The starting design was a 124-residue nanobody (VHH) directed at a histidine phosphatase family protein, of which the sequence here may be a single domain. All structures and binding effects were predicted by computation, and none was measured.

Target sequence: MLRHCGAVARTSAQDGEADRPLTAAGRVQAGLLADILAAYGPAAVLSSPSLRCMETVDPYCRRAGVAVEVVPALSEEGHAEQPGAAAELIKVLVADGTPVIVCTHRPVLPGLLAAVGRDAQPGRDHGELLLPGEFVALHVADGRVAAADRHAPYPTGG

Starting nanobody: QVQLVESGGGLVQAGDSLRVSCAGSGFLFIIYQMGWFRQAPGKEREFVASINIFGRTDYADSVRGRFTISRDNAESMMYLQMNSLKPEDTAVYYCAARSYSLDTRPRLGEVDYWGQGTQVTVSS

A model of the two together, with the target as the first chain:
């Protein structure tokens, strides 16, 4: 599960929320992220339709020669309209076992993590929100999550 | 490279049964709402049946109780079992795929991928 890389602030986006692009630093993060994601082997790519999610996964998709699957339920708007939809989708993916990259947004992530048994618990998840460009790799065996690894965003040094 | 390929159409007598199939490739089948539409000569393409990623089904009133939609995610296949066929069921039947979003009946404009269609003809 991946949160999109750094995007322009909402106060600067006159083209609407879905059209907010990555910053220059966010694009650098997305390029470096492609190498890290590729190390997990081939994967299908599911993304929110928002520009910032699409741009986050684009370097990986170009490198791997795969098309992105656009999933409106992963968007903030789709989540607001049907809050359980993305979580139910993730349960289907885990049960199937197909390797996937899922790129989405902060408000959608807690439900996805809870759906796979990684819900926030008091005292265990202090400040462990996914940052832009951060992801959790879920290792699935026999239709269940067997392990999880958290990957901090690659720092963009100047 | 997305492909939806229908098969199993043909000519049958009224009251007969027929099963049409759709093979999907080039996309992640398990996350798509799948469906069947049909088009009779001189008419608009109309909804027949859909099945979402959880297996929940929806049917047009004209076919409810006679037609059964199903999917096999392991084989990337969708089926339409058509029983008690009537001459008014004569049409080209199209396989349709829509990416998962809201759990609603797909409209024509919401379909992401179409098959080429298979002819079903029911003689009286």
């Amino acid at each position: 599960m991946l949160r999109h890389c750094g995007a322009v602030a909402r106060t600067s986006a006159q083209d609407g929320e879905a059209d907010r692009p990555l910053t220059a630093a966010g694009r650098v993060q997305a390029g470096l992220l492609a190498d890290i994601l590729a190390a997990y082997g081939p994967a299908a790519v599911l993304s929110s339709p928002s520009l910032r999610c699409m741009e986050t996964v684009d370097p990986y998709c170009r490198r791997a020669g795969v098309a992105v699957e656009v999933v409106p339920a992963l968007s903030e708007e789709g989540h607001a309209e049907q809050p359980g939809a993305a979580a139910e989708l993730i349960k289907v993916l885990v049960a199937d076992g197909t390797p996937v990259i899922v790129c989405t947004h902060r408000p959608v992530l807690p439900g996805l993590l809870a759906a796979v048994g990684r819900d926030a618990q008091p005292g265990r998840d202090h400040g462990e929100l996914l940052l832009p460009g951060e992801f959790v790799a879920l290792h699935v065996a026999d239709g269940r999550v067997a392990a999880a690894d958290r990957h901090a965003p690659y720092p963009t040094g100047g | 490279q997305v492909q939806l390929v229908e098969s199993g159409g043909g000519l049958v007598q009224a009251g007969d049964s027929l099963r049409v199939s759709c093979a999907g490739s080039g996309f992640l089948f398990i996350i798509y709402q799948m469906g069947w539409f049909r088009q009779a000569p001189g008419k608009e393409r109309e909804f027949v049946a859909s099945i979402n990623i959880f297996g929940r089904t929806d049917y047009a009133d004209s076919v409810r109780g006679r037609f059964t939609i199903s999917r096999d995610n392991a084989e990337s296949m969708m089926y339409l079992q058509m029983n008690s066929l009537k001459p008014e069921d004569t049409a080209v039947y199209y396989c349709a795929a829509r990416s998962y979003s809201l759990d609603t009946r797909p409209r024509l404009g919401e379909v992401d991928y179409w098959g080429q269609g298979t002819q079903v003809t029911v003689s009286s």

Residues are numbered sequentially along each chain, not by an antibody scheme. All three binding loops, CDR1 to CDR3, met a largely hydrophobic patch with acidic residues around it. In CDR1, the backbone of Leu28 and the side chain of Tyr32 hydrogen-bonded to target Glu69. Binder Ile30 lay against target Leu93 and Asp96, and binder Ile31 against target Leu46, Glu69 and Leu89. From CDR2, Ile53 and Phe54 together covered target Glu88, Leu89 and Val92. From CDR3, Tyr100 rested on target Ala85 and Leu89.

## Step 1: Leu28Glu and Ser101Tyr

With Leu28Glu in CDR1 and Ser101Tyr in CDR3, computed binding went down sharply. Binder Leu28 had lain against target Glu69, whereas Ser101 had only grazed target Gln82. The variant could not be placed reliably, so its contacts were unknown. A new carboxylate beside Glu69 would plausibly be repelled, but this step could not separate the two substitutions, and both were dropped.

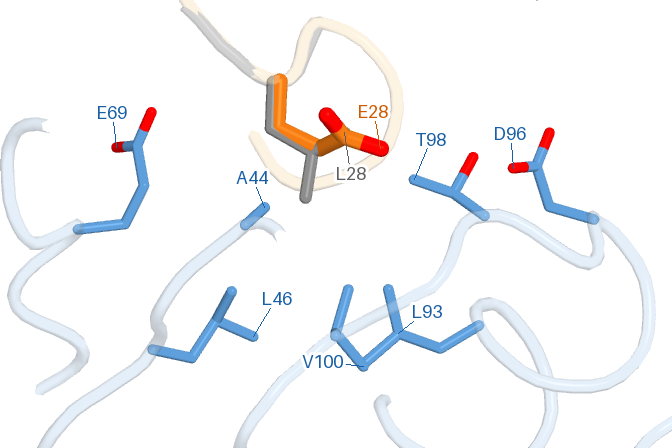
Leu28Glu overlaid on the earlier pose, with the old side chain gray, the new one orange, and target residues including Leu46, Glu69 and Leu93 blue. Here and below, any dashes link polar atoms that lie close in one sampled model; the discussion ignores those that don't recur across predictions.

## Step 2: Gln33Ala and Gly109Asp

Pairing Gln33Ala in CDR1 with Gly109Asp in CDR3 left predicted affinity about the same. Neither position made a lasting contact with the target before or after, which may explain why shortening one side chain and adding a charge at the other mattered little. The starting design was retained.

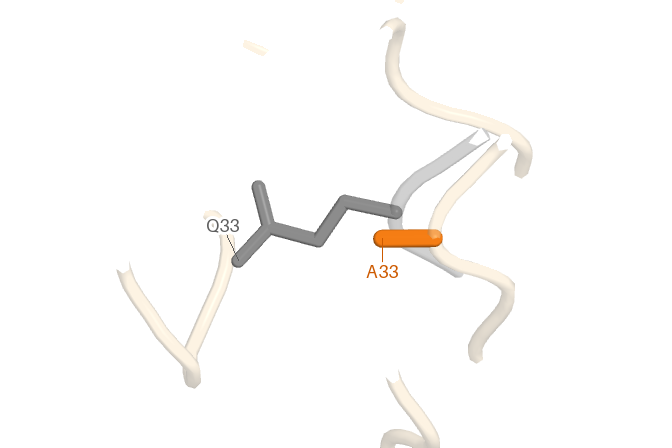
Gln33Ala, with no target residue near enough to be drawn.

## Step 3: Leu28Gly

Leu28Gly alone was far inferior by the score and was discarded. No dependable binding arrangement emerged. Glycine can in principle still make leucine's backbone hydrogen bond to target Glu69, so the loss more likely came from removing the nonpolar side chain, from making CDR1 more flexible, or from both.

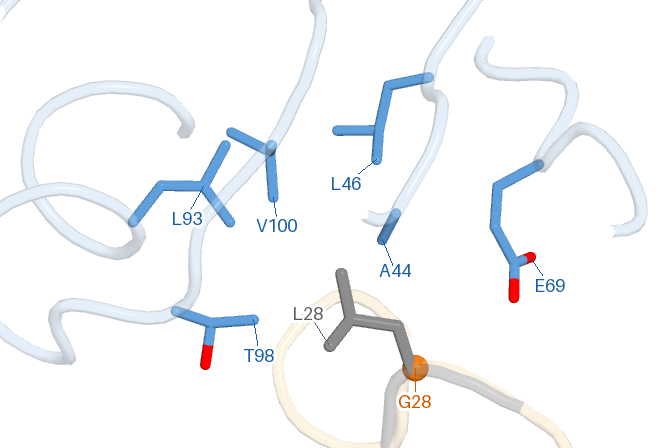
Leu28Gly overlaid on the earlier pose, near target Ala44, Leu46, Glu69 and Leu93.

## Step 4: Leu102Val

Computed binding was essentially unchanged by Leu102Val in CDR3. Both leucine and the shorter valine merely brushed target Gln82, so there was apparently little packing to lose. The substitution was not kept.

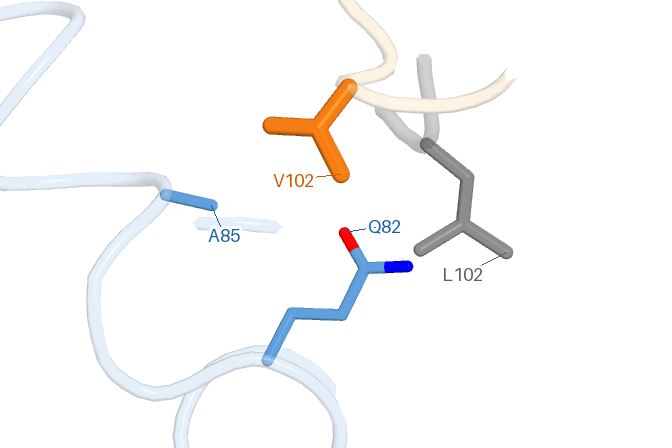
Leu102Val beside target Gln82 and Ala85, with the old binder overlaid on the new pose.

## Step 5: Phe27Leu

Phe27Leu in CDR1 was about level with the starting design by the score and was not adopted. The aromatic ring and its aliphatic replacement each made only marginal contact with target Glu69. Although it sat next to the sensitive Leu28, this binder position did not seem to need its ring.

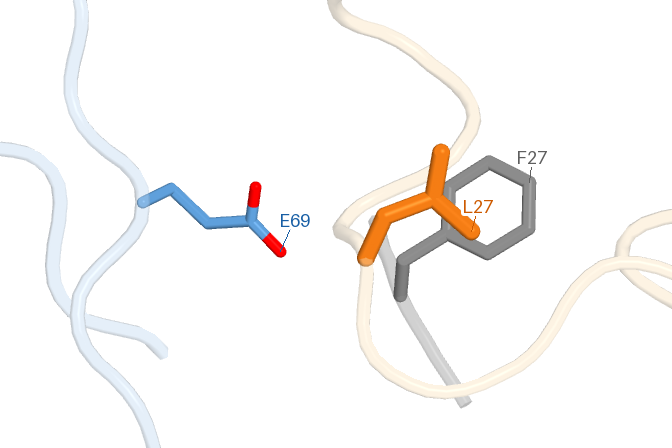
Phe27Leu near target Glu69.

## Step 6: Tyr100Glu

Predicted affinity was lower with Tyr100Glu in CDR3, so tyrosine stayed. It had covered target Ala85 and Leu89 and hydrogen-bonded to the backbone of Ala85, while the variant's placement was uncertain. Glutamate probably suited this nonpolar surface poorly, since it lacks a broad ring and its charge is costly to remove from water.

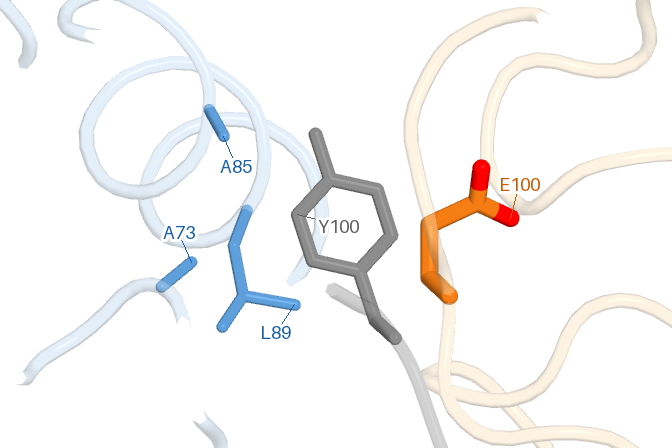
Tyr100Glu with target Ala73, Ala85 and Leu89.

## Step 7: Ser101Asn

Ser101Asn in CDR3 made no appreciable difference to computed binding. Serine had skimmed target Gln82, and asparagine settled against target Pro72 instead. A new contact need not bring a net gain, and this one was not carried forward.

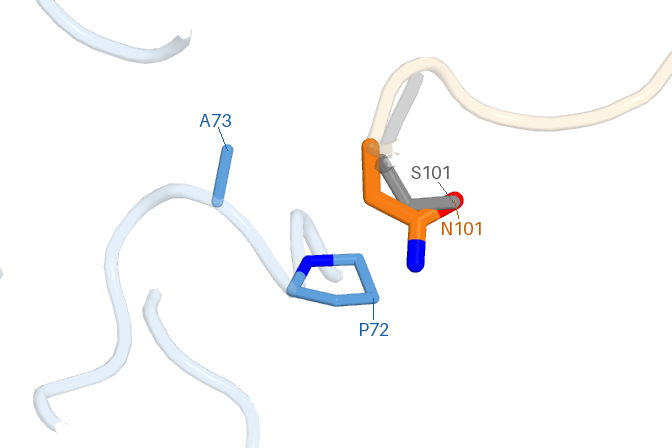
Ser101Asn with target Pro72 and Ala73.

## Step 8: Tyr100Lys and Leu102Arg

The CDR3 pair Tyr100Lys and Leu102Arg gave much lower predicted affinity and was rejected. It removed the ring that had rested on target Ala85 and Leu89, along with the leucine near target Gln82, and no trustworthy model of the complex resulted. Together with step 6, this suggested that binder position 100 disfavored either charge, although the arginine may have shared the blame.

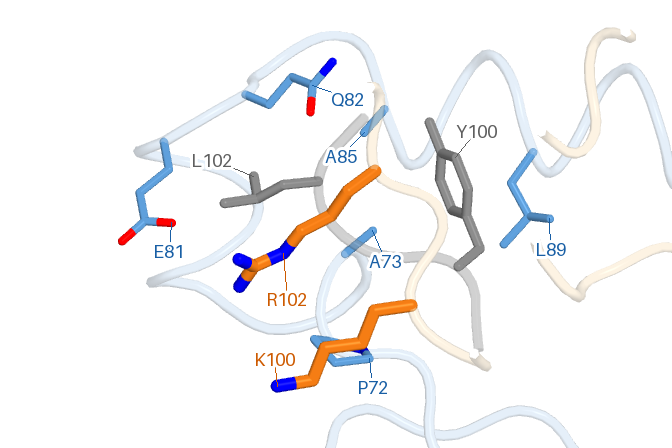
Tyr100Lys and Leu102Arg overlaid on the earlier pose, near target Glu81, Gln82, Ala85 and Leu89.

## Step 9: Tyr32Ser

Computed binding went down with Tyr32Ser in CDR1, leaving the starting design as the best so far. Tyrosine had both leaned on target Glu69 and hydrogen-bonded to it. The variant's contacts could not be assigned with confidence, but serine's hydroxyl probably sat too close to the backbone to reach the same partner, and there was no ring for packing.

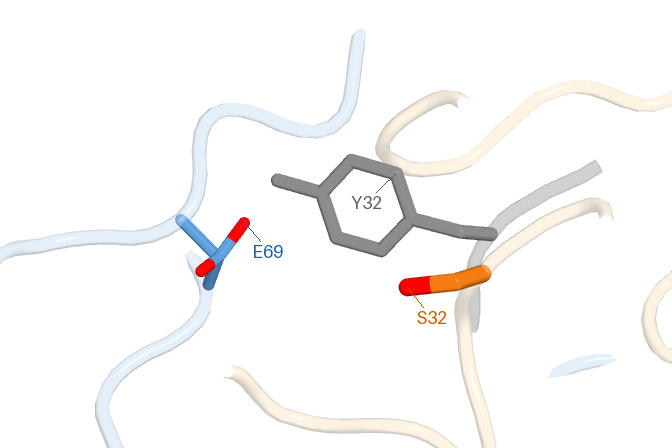
Tyr32Ser with target Glu69.

## Step 10: Arg56Asn

Arg56Asn in CDR2 was superior by the score, and this variant became the best design so far. Neither arginine nor asparagine touched the target consistently, so the contacts at this position did not explain the gain. An indirect effect on loop shape was one possibility.

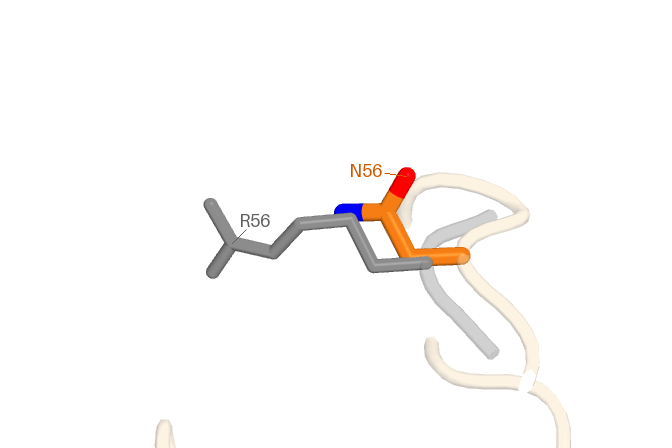
Arg56Asn, with no target residue close enough to appear.

## Step 11: Ser99Phe and Ser101Lys

Adding Ser99Phe and Ser101Lys to CDR3 lowered predicted affinity relative to the Arg56Asn design. Binder Ser99 had lightly touched target Val70 and Pro72, and phenylalanine now pressed against target Val71 and Leu89. Lys101 found no steady partner in place of serine's faint contact with target Gln82.

Elsewhere, binder Leu28 and Ile31 gained contacts with target Ala44 and Leu93, respectively, but binder Tyr100 lost its contact with target Ala73 and its hydrogen bond to the Ala85 backbone. The bulky new ring may have displaced its neighbor, though an effect of the lysine could not be excluded. Neither substitution was kept.

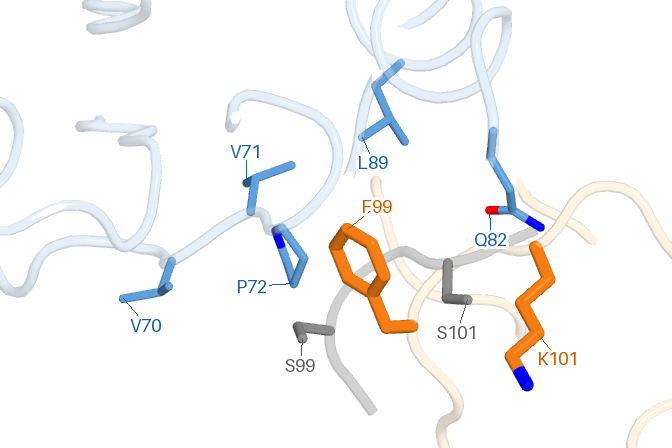
Ser99Phe and Ser101Lys with target Val70, Val71, Pro72, Gln82 and Leu89.

## Step 12: Tyr32Phe

Tyr32Phe in CDR1 was inferior by the score and was set aside. The ring still lay against target Glu69, but the hydrogen bond was gone. Binder Leu28 also traded its packing against Glu69 for target Thr98, and binder Ile53 lost touch with target Leu89. Since serine and phenylalanine both fell short, the position appeared to need a hydroxyl held out at the end of a ring.

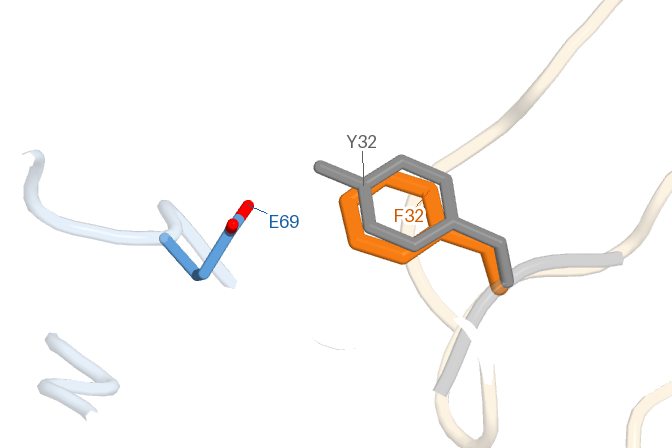
Tyr32Phe with target Glu69.

## Step 13: Leu28Ser and Leu102Ile

Combining Leu28Ser in CDR1 with Leu102Ile in CDR3 sent computed binding steeply down, and the pair was dropped. In the best design so far, binder Leu28 still engaged target Glu69, while Leu102 now lay against target Gln82 and Ala85 and bonded to Gln82 through its own backbone. The variant had no reliable pose. Either change could have contributed, but the result matched the other losses seen when Leu28 was replaced.

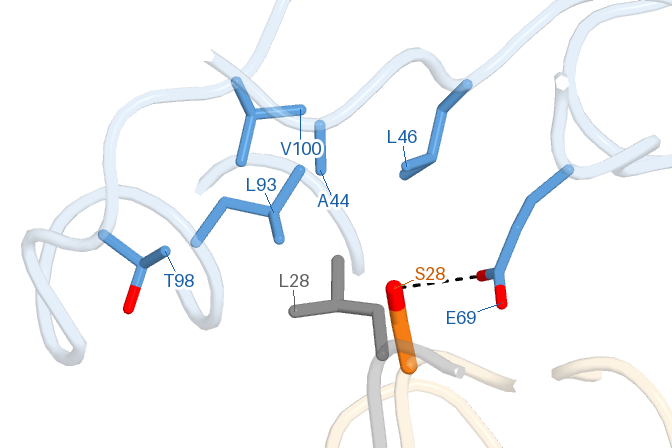
Leu28Ser with target residues including Ala44, Leu46, Glu69 and Leu93.

## Step 14: Gln33Leu

Predicted affinity was higher with Gln33Leu in CDR1, which was carried forward alongside Arg56Asn. Neither glutamine nor leucine held a steady target contact, yet hydrogen bonds appeared from binder Ser99 to the backbone of target Val70 and from binder Asp103 to target Gln82. Leucine may have helped position CDR3 through packing within the nanobody, which the small alanine of step 2 perhaps could not provide.

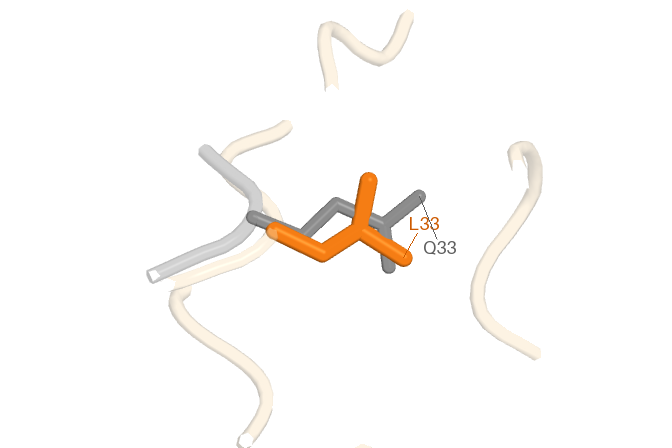
Gln33Leu, with no target residue within drawing range.

## Step 15: Ser99Ile and Tyr100Phe

With Ser99Ile and Tyr100Phe in CDR3, computed binding went up, and both were kept. Binder Ile99 gave up serine's hydrogen bond to target Val70 and nestled against target Val71 and Pro72. Binder Phe100 lost the bond to the backbone of target Ala85 but preserved the ring's contacts with Ala73, Ala85 and Leu89.

Nonpolar packing seemed to outweigh the lost hydrogen bonds, and isoleucine may have fitted beside the ring more easily than the phenylalanine of step 11. Neither substitution was tested alone, so the gain belonged to the pair.

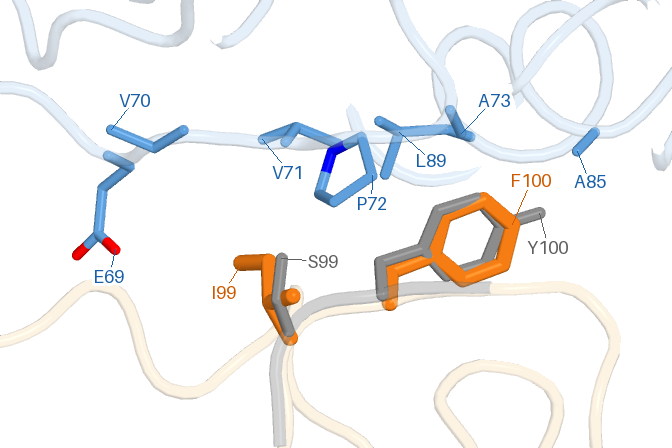
Ser99Ile and Tyr100Phe with target residues including Val71, Pro72, Ala73, Ala85 and Leu89.

## The resulting design

The best design overall carried Gln33Leu, Arg56Asn, Ser99Ile and Tyr100Phe. Its predicted affinity was far higher than that of the starting nanobody, and its interface was modelled with confidence.

Final nanobody: QVQLVESGGGLVQAGDSLRVSCAGSGFLFIIYLMGWFRQAPGKEREFVASINIFGNTDYADSVRGRFTISRDNAESMMYLQMNSLKPEDTAVYYCAARIFSLDTRPRLGEVDYWGQGTQVTVSS

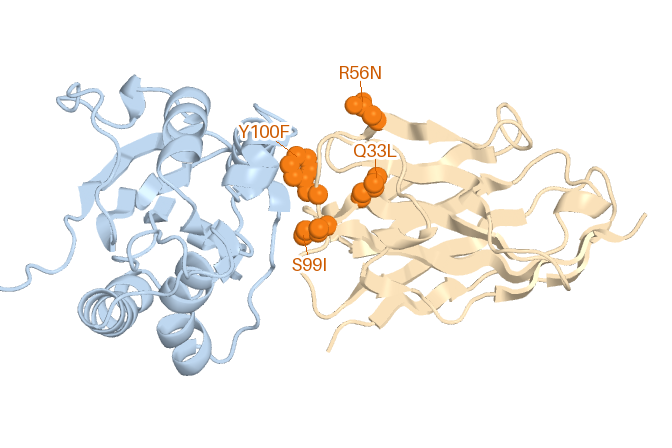
The whole final complex, with the target pale blue, the binder pale orange, and the side chains that differ from the start as orange spheres.

The predictions favored a binder that covered the target's hydrophobic patch while keeping hydrogen bonds to target Glu69. In CDR1, this meant leucine at position 28 and tyrosine, with its hydroxyl, at 32. In CDR3, it meant an aromatic ring at 100, best as phenylalanine paired with isoleucine at 99, while Leu102 and Asp103 bonded to target Gln82. Binder Ile30, Ile31, Ile53 and Phe54 supplied further nonpolar contact but were never varied. Away from direct contact, leucine at 33 and asparagine at 56 were preferred.

The predictions argued against glycine or polar residues at binder position 28, against charge at 100, and against removing either the ring or the hydroxyl at 32. They also disfavored phenylalanine at 99 combined with lysine at 101. The evidence against polar residues at 28 and positive charge at 100 was less certain, because it came only from paired substitutions.